Designing a minibinder against a ketosteroid isomerase-like protein

The target was a ketosteroid isomerase-like protein from Pseudomonadota.

Target sequence: MIARSPEHAIALIDKAFEEADIDTLVGLYEEHAVLIPTATVVRQEIRGRQQLHDFYSGLLAPGRFTVRQHQTHVVQVDDIALVTIRWTLSAKDRQPQTLIATVVFRRQADGAWMDLIDSGPAVLDQSDGIESLQM

Starting binder sequence: SKEELEELEKEEKELHAKYIKAFKDGDDAAMKKIKEEYFELVKKLEKVVKENEDDEDLKELLTKVKNAFIAFETIMLIFPN

Backbone model:
Amino acid sequence: MIARSPEHAIALIDKAFEEADIDTLVGLYEEHAVLIPTATVVRQEIRGRQQLHDFYSGLLAPGRFTVRQHQTHVVQVDDIALVTIRWTLSAKDRQPQTLIATVVFRRQADGAWMDLIDSGPAVLDQSDGIESLQM
Amino acid sequence: SKEELEELEKEEKELHAKYIKAFKDGDDAAMKKIKEEYFELVKKLEKVVKENEDDEDLKELLTKVKNAFIAFETIMLIFPN
């Protein structure tokens, strides 16, 4: 499986996540990739494919979820892309909230884009900051 | 020890199964309680690992349990009620 762009990498990650295909999902990460969880009292970075596999196995154990992206912003310089994703998960009889993830993708020598640093999800606390655009 | 490791693994397995059931049942109060119990297990394991710093199997279990706990917190963040 090869991602041709950062946006394609996100789509493949979302698909594997929705299917609970954890091997495919983890394979979209670099071998030494790091996930930095921001919603926990346990300060531990999730490092490498085995720990990512353990994490996603736990996350997806309760059931299947549908991913909905609301906004995706990509800033690419050479072989590095910083992506900010505003998204929700849907599950039966659950009230989701809007989440933000910040992801660094890196283009490999074979042209594939892979997840290198994954930070989130974080809760968007500021729902009404727009009205302050006054002079 | 081997017996201590086996008992801690059993405790984690039981909490994990309870959590999955609580999530599927939509039982948010049970999920909160199980998360608290899981965090207590994390703290218990941290103490045991500190007391047995040469036991690589205990360290591996601690990492696995912490990652599972982080996954539980992530689910509860995603679905707060």

All structures and effects on binding described here were predicted by computation, and none was measured in an experiment.

The first design changed L to E at position 77, in the binder's third helix. This substitution was predicted to be harmless but no improvement, so the starting binder remained the current lead. L77 had packed against target A39 and V123 and made a backbone hydrogen bond to Q97, whereas glutamate only grazed A39 and V123. The leucine's contacts apparently contributed little.

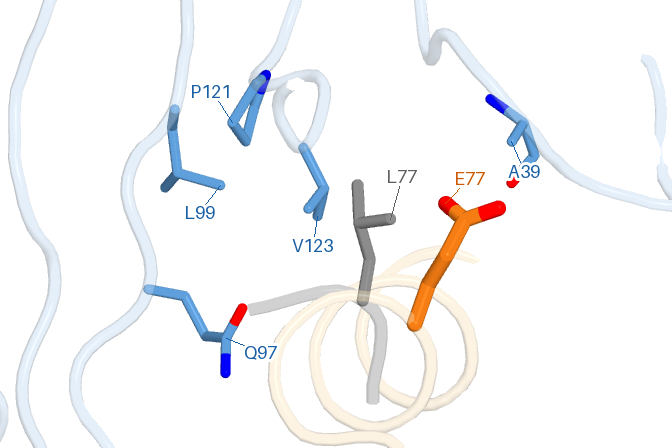
L to E at position 77 near target A39, Q97 and V123, with the old side chain gray, the new one orange and target residues blue. Dashes in these pictures mark polar contacts in a single prediction; the discussion ignores those that don't recur across predictions.

The second design combined F to W at position 23, in the first helix, with L to Y at position 77. The pair was predicted to be helpful and became the current lead. W23 kept the phenylalanine's contacts with target P62, F65 and R94, and its larger ring also reached A91. Y77 gave up the hydrogen bond to Q97 but formed one to the backbone of V123, while packing against T38, A39, A122 and V123. Both aromatics covered more of the target's loops, and neither could be credited alone.

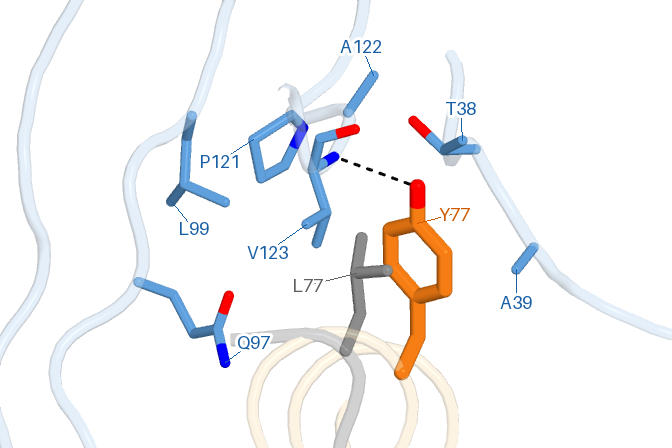
L to Y at position 77, with target T38, A39, A122 and V123.

Next came I to L at position 20, in the first helix. The prediction was neutral, and the lead kept isoleucine. Both isomers lay against target A61 and P62, suggesting that this nonpolar contact was insensitive to where the side chain branched.

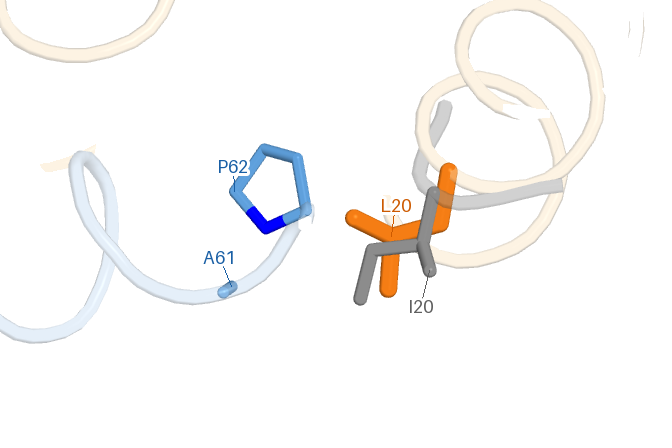
I to L at position 20, beside target A61 and P62.

Changing K to E at position 24, in the same helix, was predicted to be harmless, with no gain to carry forward. Each side chain only brushed target P62, which probably explains why reversing the charge mattered so little.

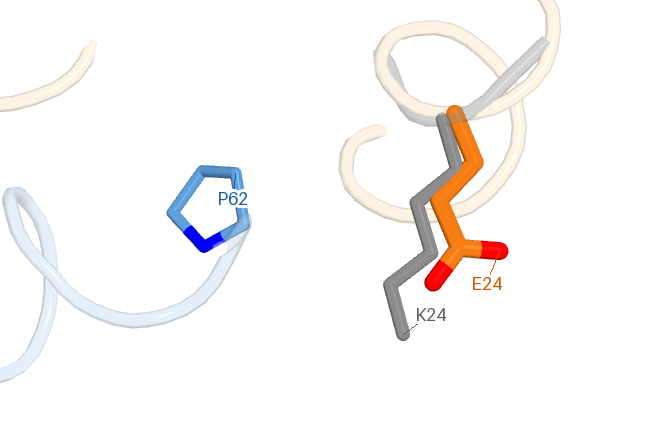
K to E at position 24, near target P62.

The substitution E to P at position 73, in the third helix, was predicted to be very harmful. E73 had packed against target T40 and hydrogen-bonded to both T40 and the backbone of V41. Proline made neither bond and scarcely reached A39. Because it lacks a backbone NH, it may also have distorted the helix that supplied most of the interface.

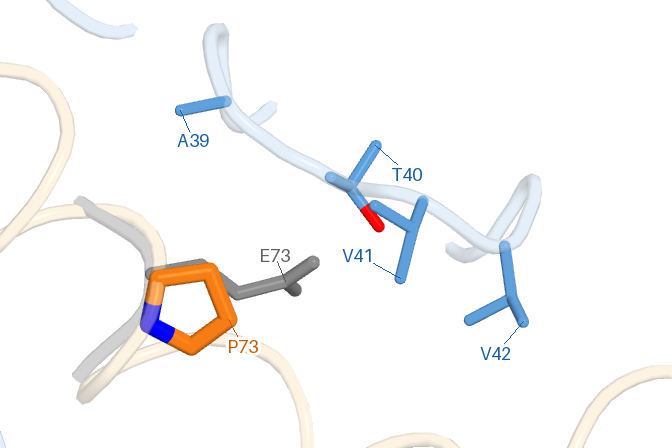
E to P at position 73, with target A39, T40, V41 and V42.

Another design paired A to H at position 71 with Y to F at position 77, both in the third helix. Together they were predicted to be severely harmful. The complex could not be placed reliably, so the new contacts were unknown. A71 had sat against target F55, G58 and L59, where histidine might have been too large, and phenylalanine lacks the hydroxyl of Y77. Either could have contributed.

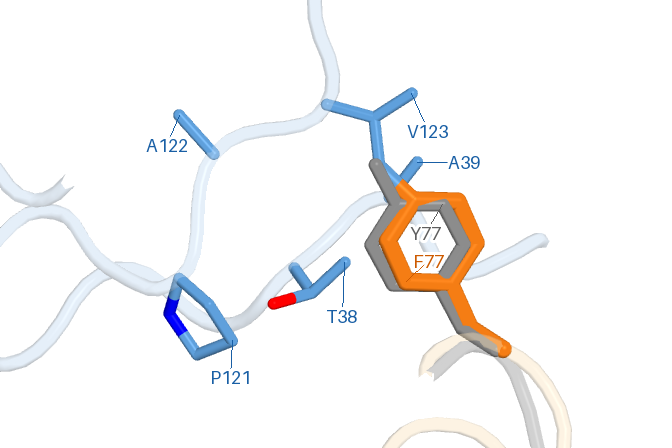
Y to F at position 77, with target T38, A39, A122 and V123.

N to H at position 67 was tried with I to T at position 70, again in the third helix. This design was predicted to be harmful. N67 had hydrogen-bonded to target Q44 and packed against Q51, D54 and F55. Histidine instead bonded to Q51 and touched I46, leaving D54 and F55. At position 70, the smaller threonine retained target P37 and F55 but lost I46. This comparison could not separate the two effects.

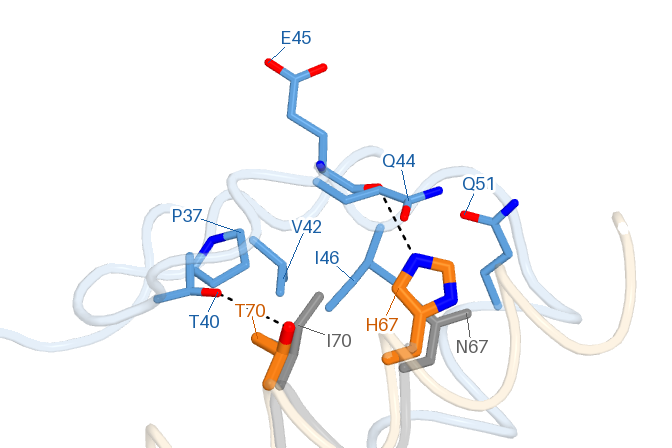
N to H at position 67 and I to T at position 70, with target P37, Q44, I46 and Q51.

At position 79, in the loop after the third helix, F was changed to Y. The substitution was predicted to be harmless and was not retained. Tyrosine preserved the ring's packing against target F65, L89, A91, R94 and Q97. It added a hydrogen bond to the backbone of L89, but such a bond replaces one to water and need not bring a net benefit.

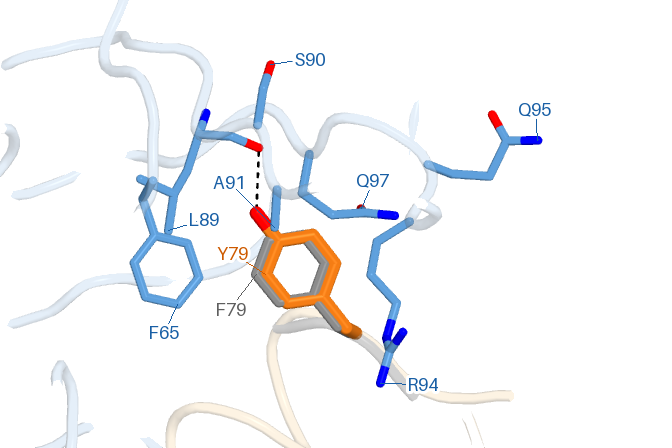
F to Y at position 79, among target F65, L89, A91, R94 and Q97.

For F to I at the same position, the predicted effect was strongly harmful. Isoleucine still met target F65, L89, A91 and R94, and added S90, but both it and binder I78 lost touch with Q97. So modest a shift in contacts hardly explained the size of the penalty. A flat aromatic ring may simply have filled the site better than a branched chain.

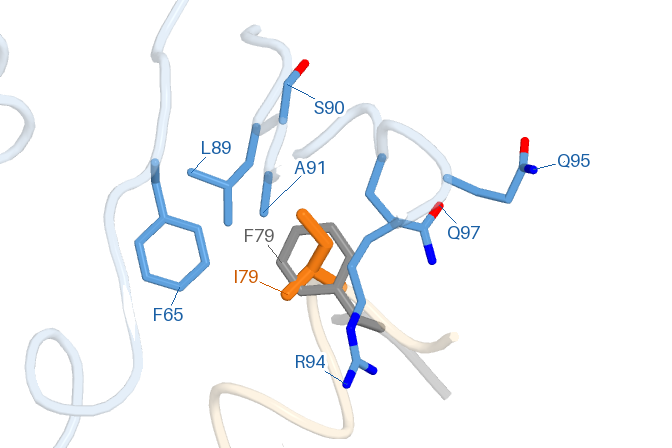
F to I at position 79, among target F65, L89, S90, A91 and R94.

Replacing T with I at position 63, in the third helix, made no appreciable difference to the prediction, and threonine stayed. Both packed against target Q51, so the added hydrophobic bulk seemed to find nothing more to bury.

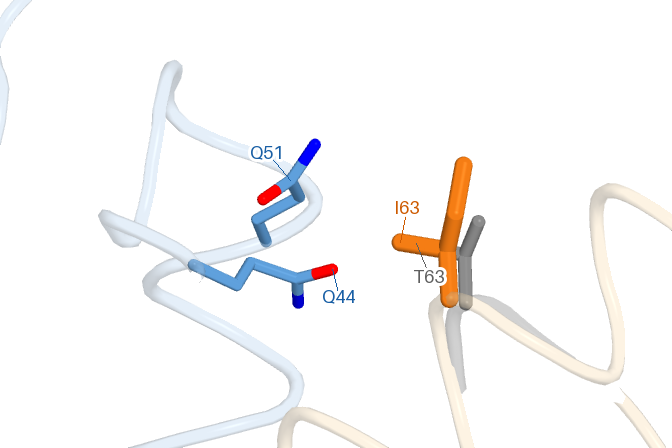
T to I at position 63, near target Q44 and Q51.

In the binder's second helix, V to H at position 42 was predicted to be harmful. The valine had made no consistent contact with the target. Histidine reached target V41, but binder F39 lost its own contact there, and binder T63 and N67 lost Q51 and D54, respectively. New contacts appeared elsewhere, so the larger, more polar residue may have pushed the binder into a less favorable position.

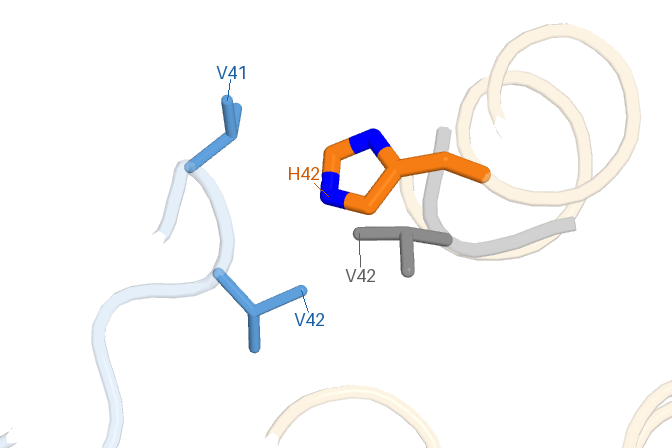
V to H at binder position 42, near target V41 and V42, with the old binder superimposed on the new pose.

Y to R at position 77 was then combined with F to L at position 79. The combination was predicted to be very harmful. Arginine hydrogen-bonded to target Q126 but abandoned the tyrosine's contacts with T38, A39, A122 and V123. Leucine kept F65, L89 and R94 while losing A91 and Q97. Reduced aromatic packing was a plausible cause, though the share of each substitution was unknown.

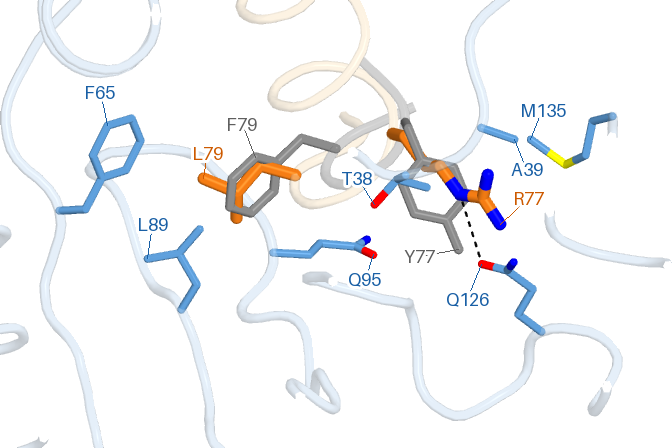
Y to R at position 77 and F to L at position 79, with target T38, A39, F65, L89 and Q126.

The next design carried K to Y at position 24 and F to I at position 39, in the first and second helices. It was predicted to be harmful. Y24 packed against target P62 and hydrogen-bonded to its backbone, where lysine had hardly made contact, and I39 touched target V41 as F39 had. These contacts did not account for the decline or show which substitution caused it.

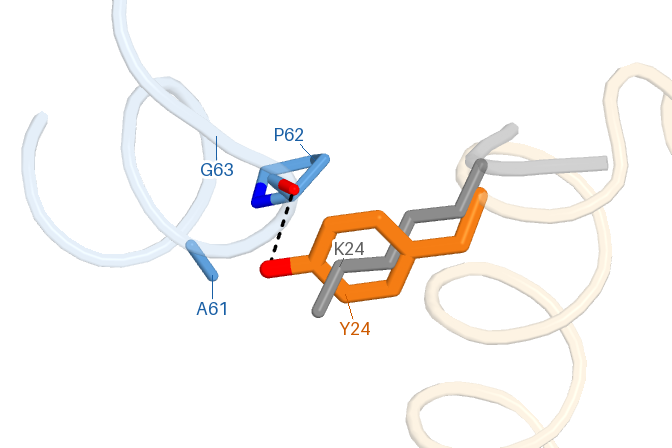
K to Y at position 24, with target A61, P62 and G63.

With F to K at position 79, the predicted harm was large. The ring's packing against target F65, L89, A91, R94 and Q97 disappeared, leaving a hydrogen bond between the backbones of K79 and target Q95. Binder I78 moved against F65 and R94, apparently without compensating. A flexible, charged chain seemed a poor match for this largely nonpolar site.

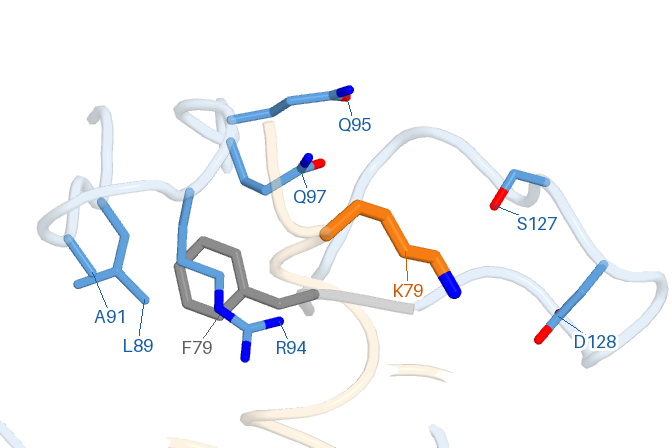
F to K at position 79, with target L89, A91, R94, Q95 and Q97.

On its own, I to T at position 70 was predicted to be harmless, and the lead was unchanged. Threonine again kept target P37 and F55 and lost I46, which binder N67 now touched. This result pointed to histidine at position 67 as the likelier liability in the earlier pair.

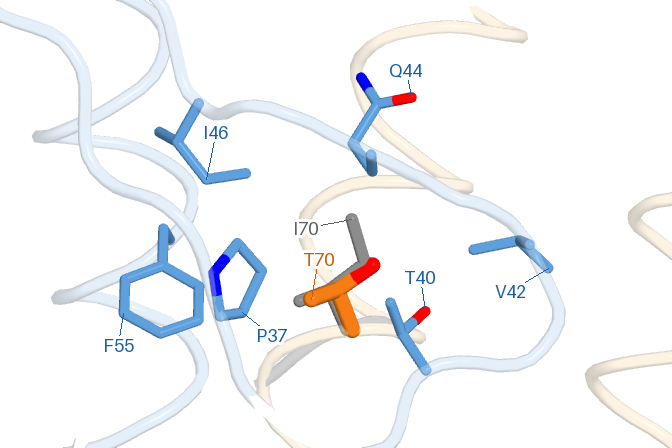
I to T at position 70, with target P37, I46 and F55.

A to Y at position 68, in the third helix, was predicted to be helpful, and this design became the current lead. Alanine had not steadily touched the target, while tyrosine reached D54 and G58 on a target helix. Binder F72 also came against G58. Glycine has no side chain, so it probably left a shallow surface on which a ring could lie.

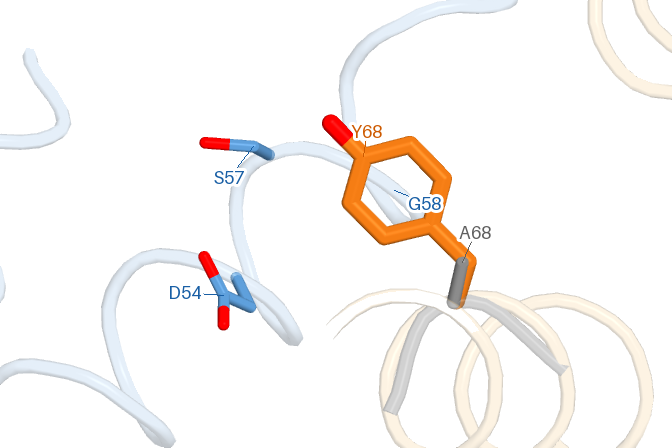
A to Y at position 68, with target D54, S57 and G58.

On that background, N was changed to M at position 67. The prediction was again helpful, and methionine joined Y68 in the current lead. Asparagine had been packing against target D54 and F55, and methionine kept both while adding I46 and Q51. Its flexible, nonpolar chain plausibly spanned I46 and F55 in a way that the rigid histidine ring had not.

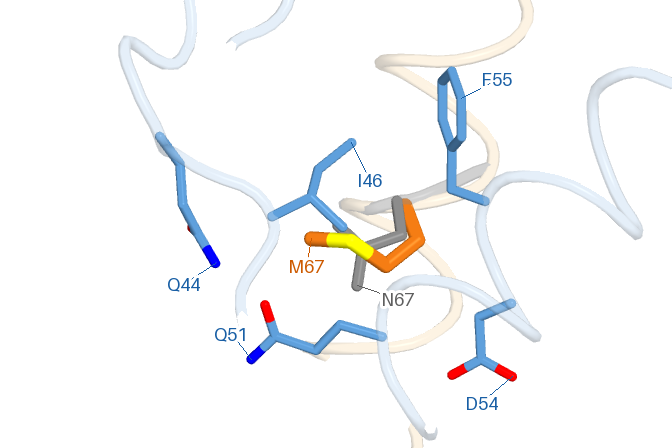
N to M at position 67, with target I46, Q51, D54 and F55.

Shortening I to V at position 34, in the second helix, left the prediction essentially unchanged, and isoleucine was kept. Neither residue made lasting contact with the target, and the binder appeared to tolerate the small loss of volume.

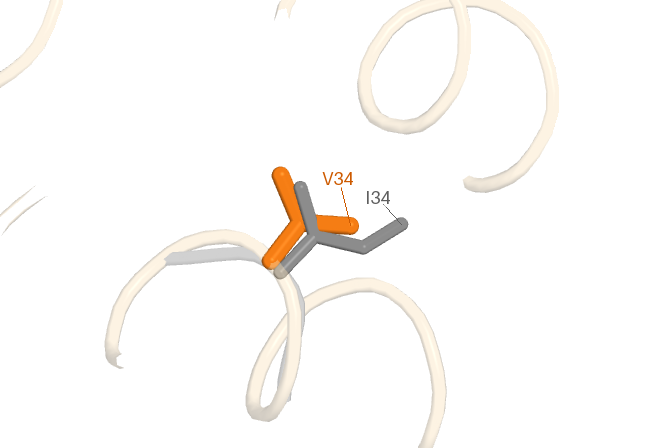
I to V at position 34, with no target residue close enough to be shown.

The substitution A to W at position 71 was predicted to be highly harmful. Tryptophan touched the same target residues as alanine, F55, G58 and L59, but binder Y68 lost S57, T74 lost L59, and F39 lost target V42. The bulky ring probably wedged the surfaces apart, which would also fit the earlier design containing H71.

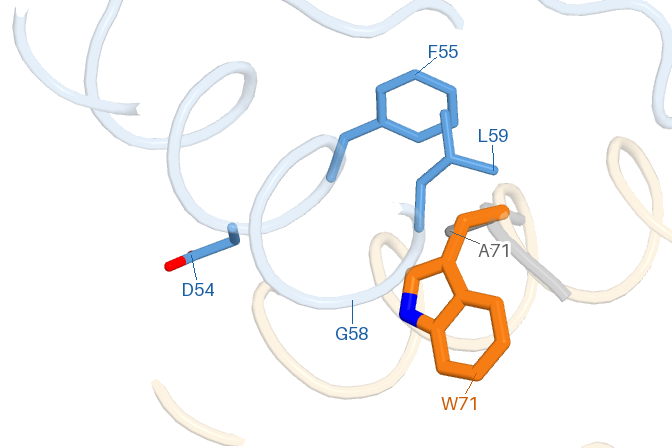
A to W at position 71, against target F55, G58 and L59.

The best design overall therefore carried W23, M67, Y68 and Y77. It was predicted to bind far better than the starting binder, and its interface was modelled with confidence.

Final binder sequence: SKEELEELEKEEKELHAKYIKAWKDGDDAAMKKIKEEYFELVKKLEKVVKENEDDEDLKELLTKVKMYFIAFETIMYIFPN

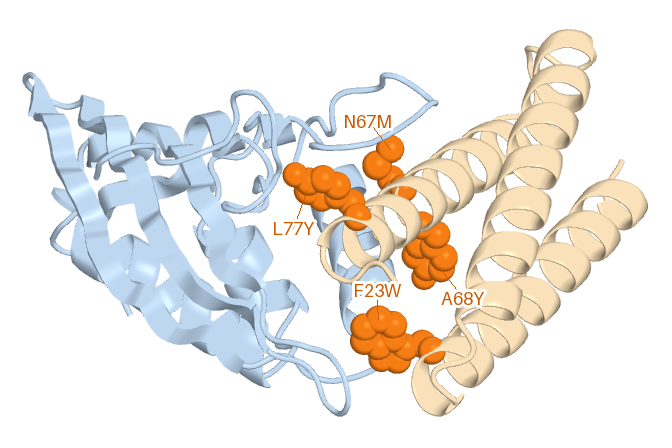
The final complex, with the target pale blue, the binder pale orange and the side chains that differ from the start shown as orange spheres.

For this target, the predictions favored an interface carried by the binder's third helix and the loop after it. They favored a flexible hydrophobic residue at position 67 against target I46 and F55, an aromatic at 68 over D54 and G58, and a small residue at 71 against F55, G58 and L59. Glutamate suited position 73, where it hydrogen-bonded to target T40 and V41, and position 79 called for phenylalanine or tyrosine against target F65 and L89. W23 and Y77, favored as a pair, extended the packing across the target's loops.

Binder positions 20, 24, 34, 63 and 70 tolerated the single substitutions tried, without predicted gain. The predictions argued against bulk at 71, proline at 73, aliphatic or charged residues at 79, and histidine at binder position 42 and probably at 67. On the whole, they favored side chains that broadened the packing while leaving their neighbors seated, and an added hydrogen bond was no guarantee of improvement.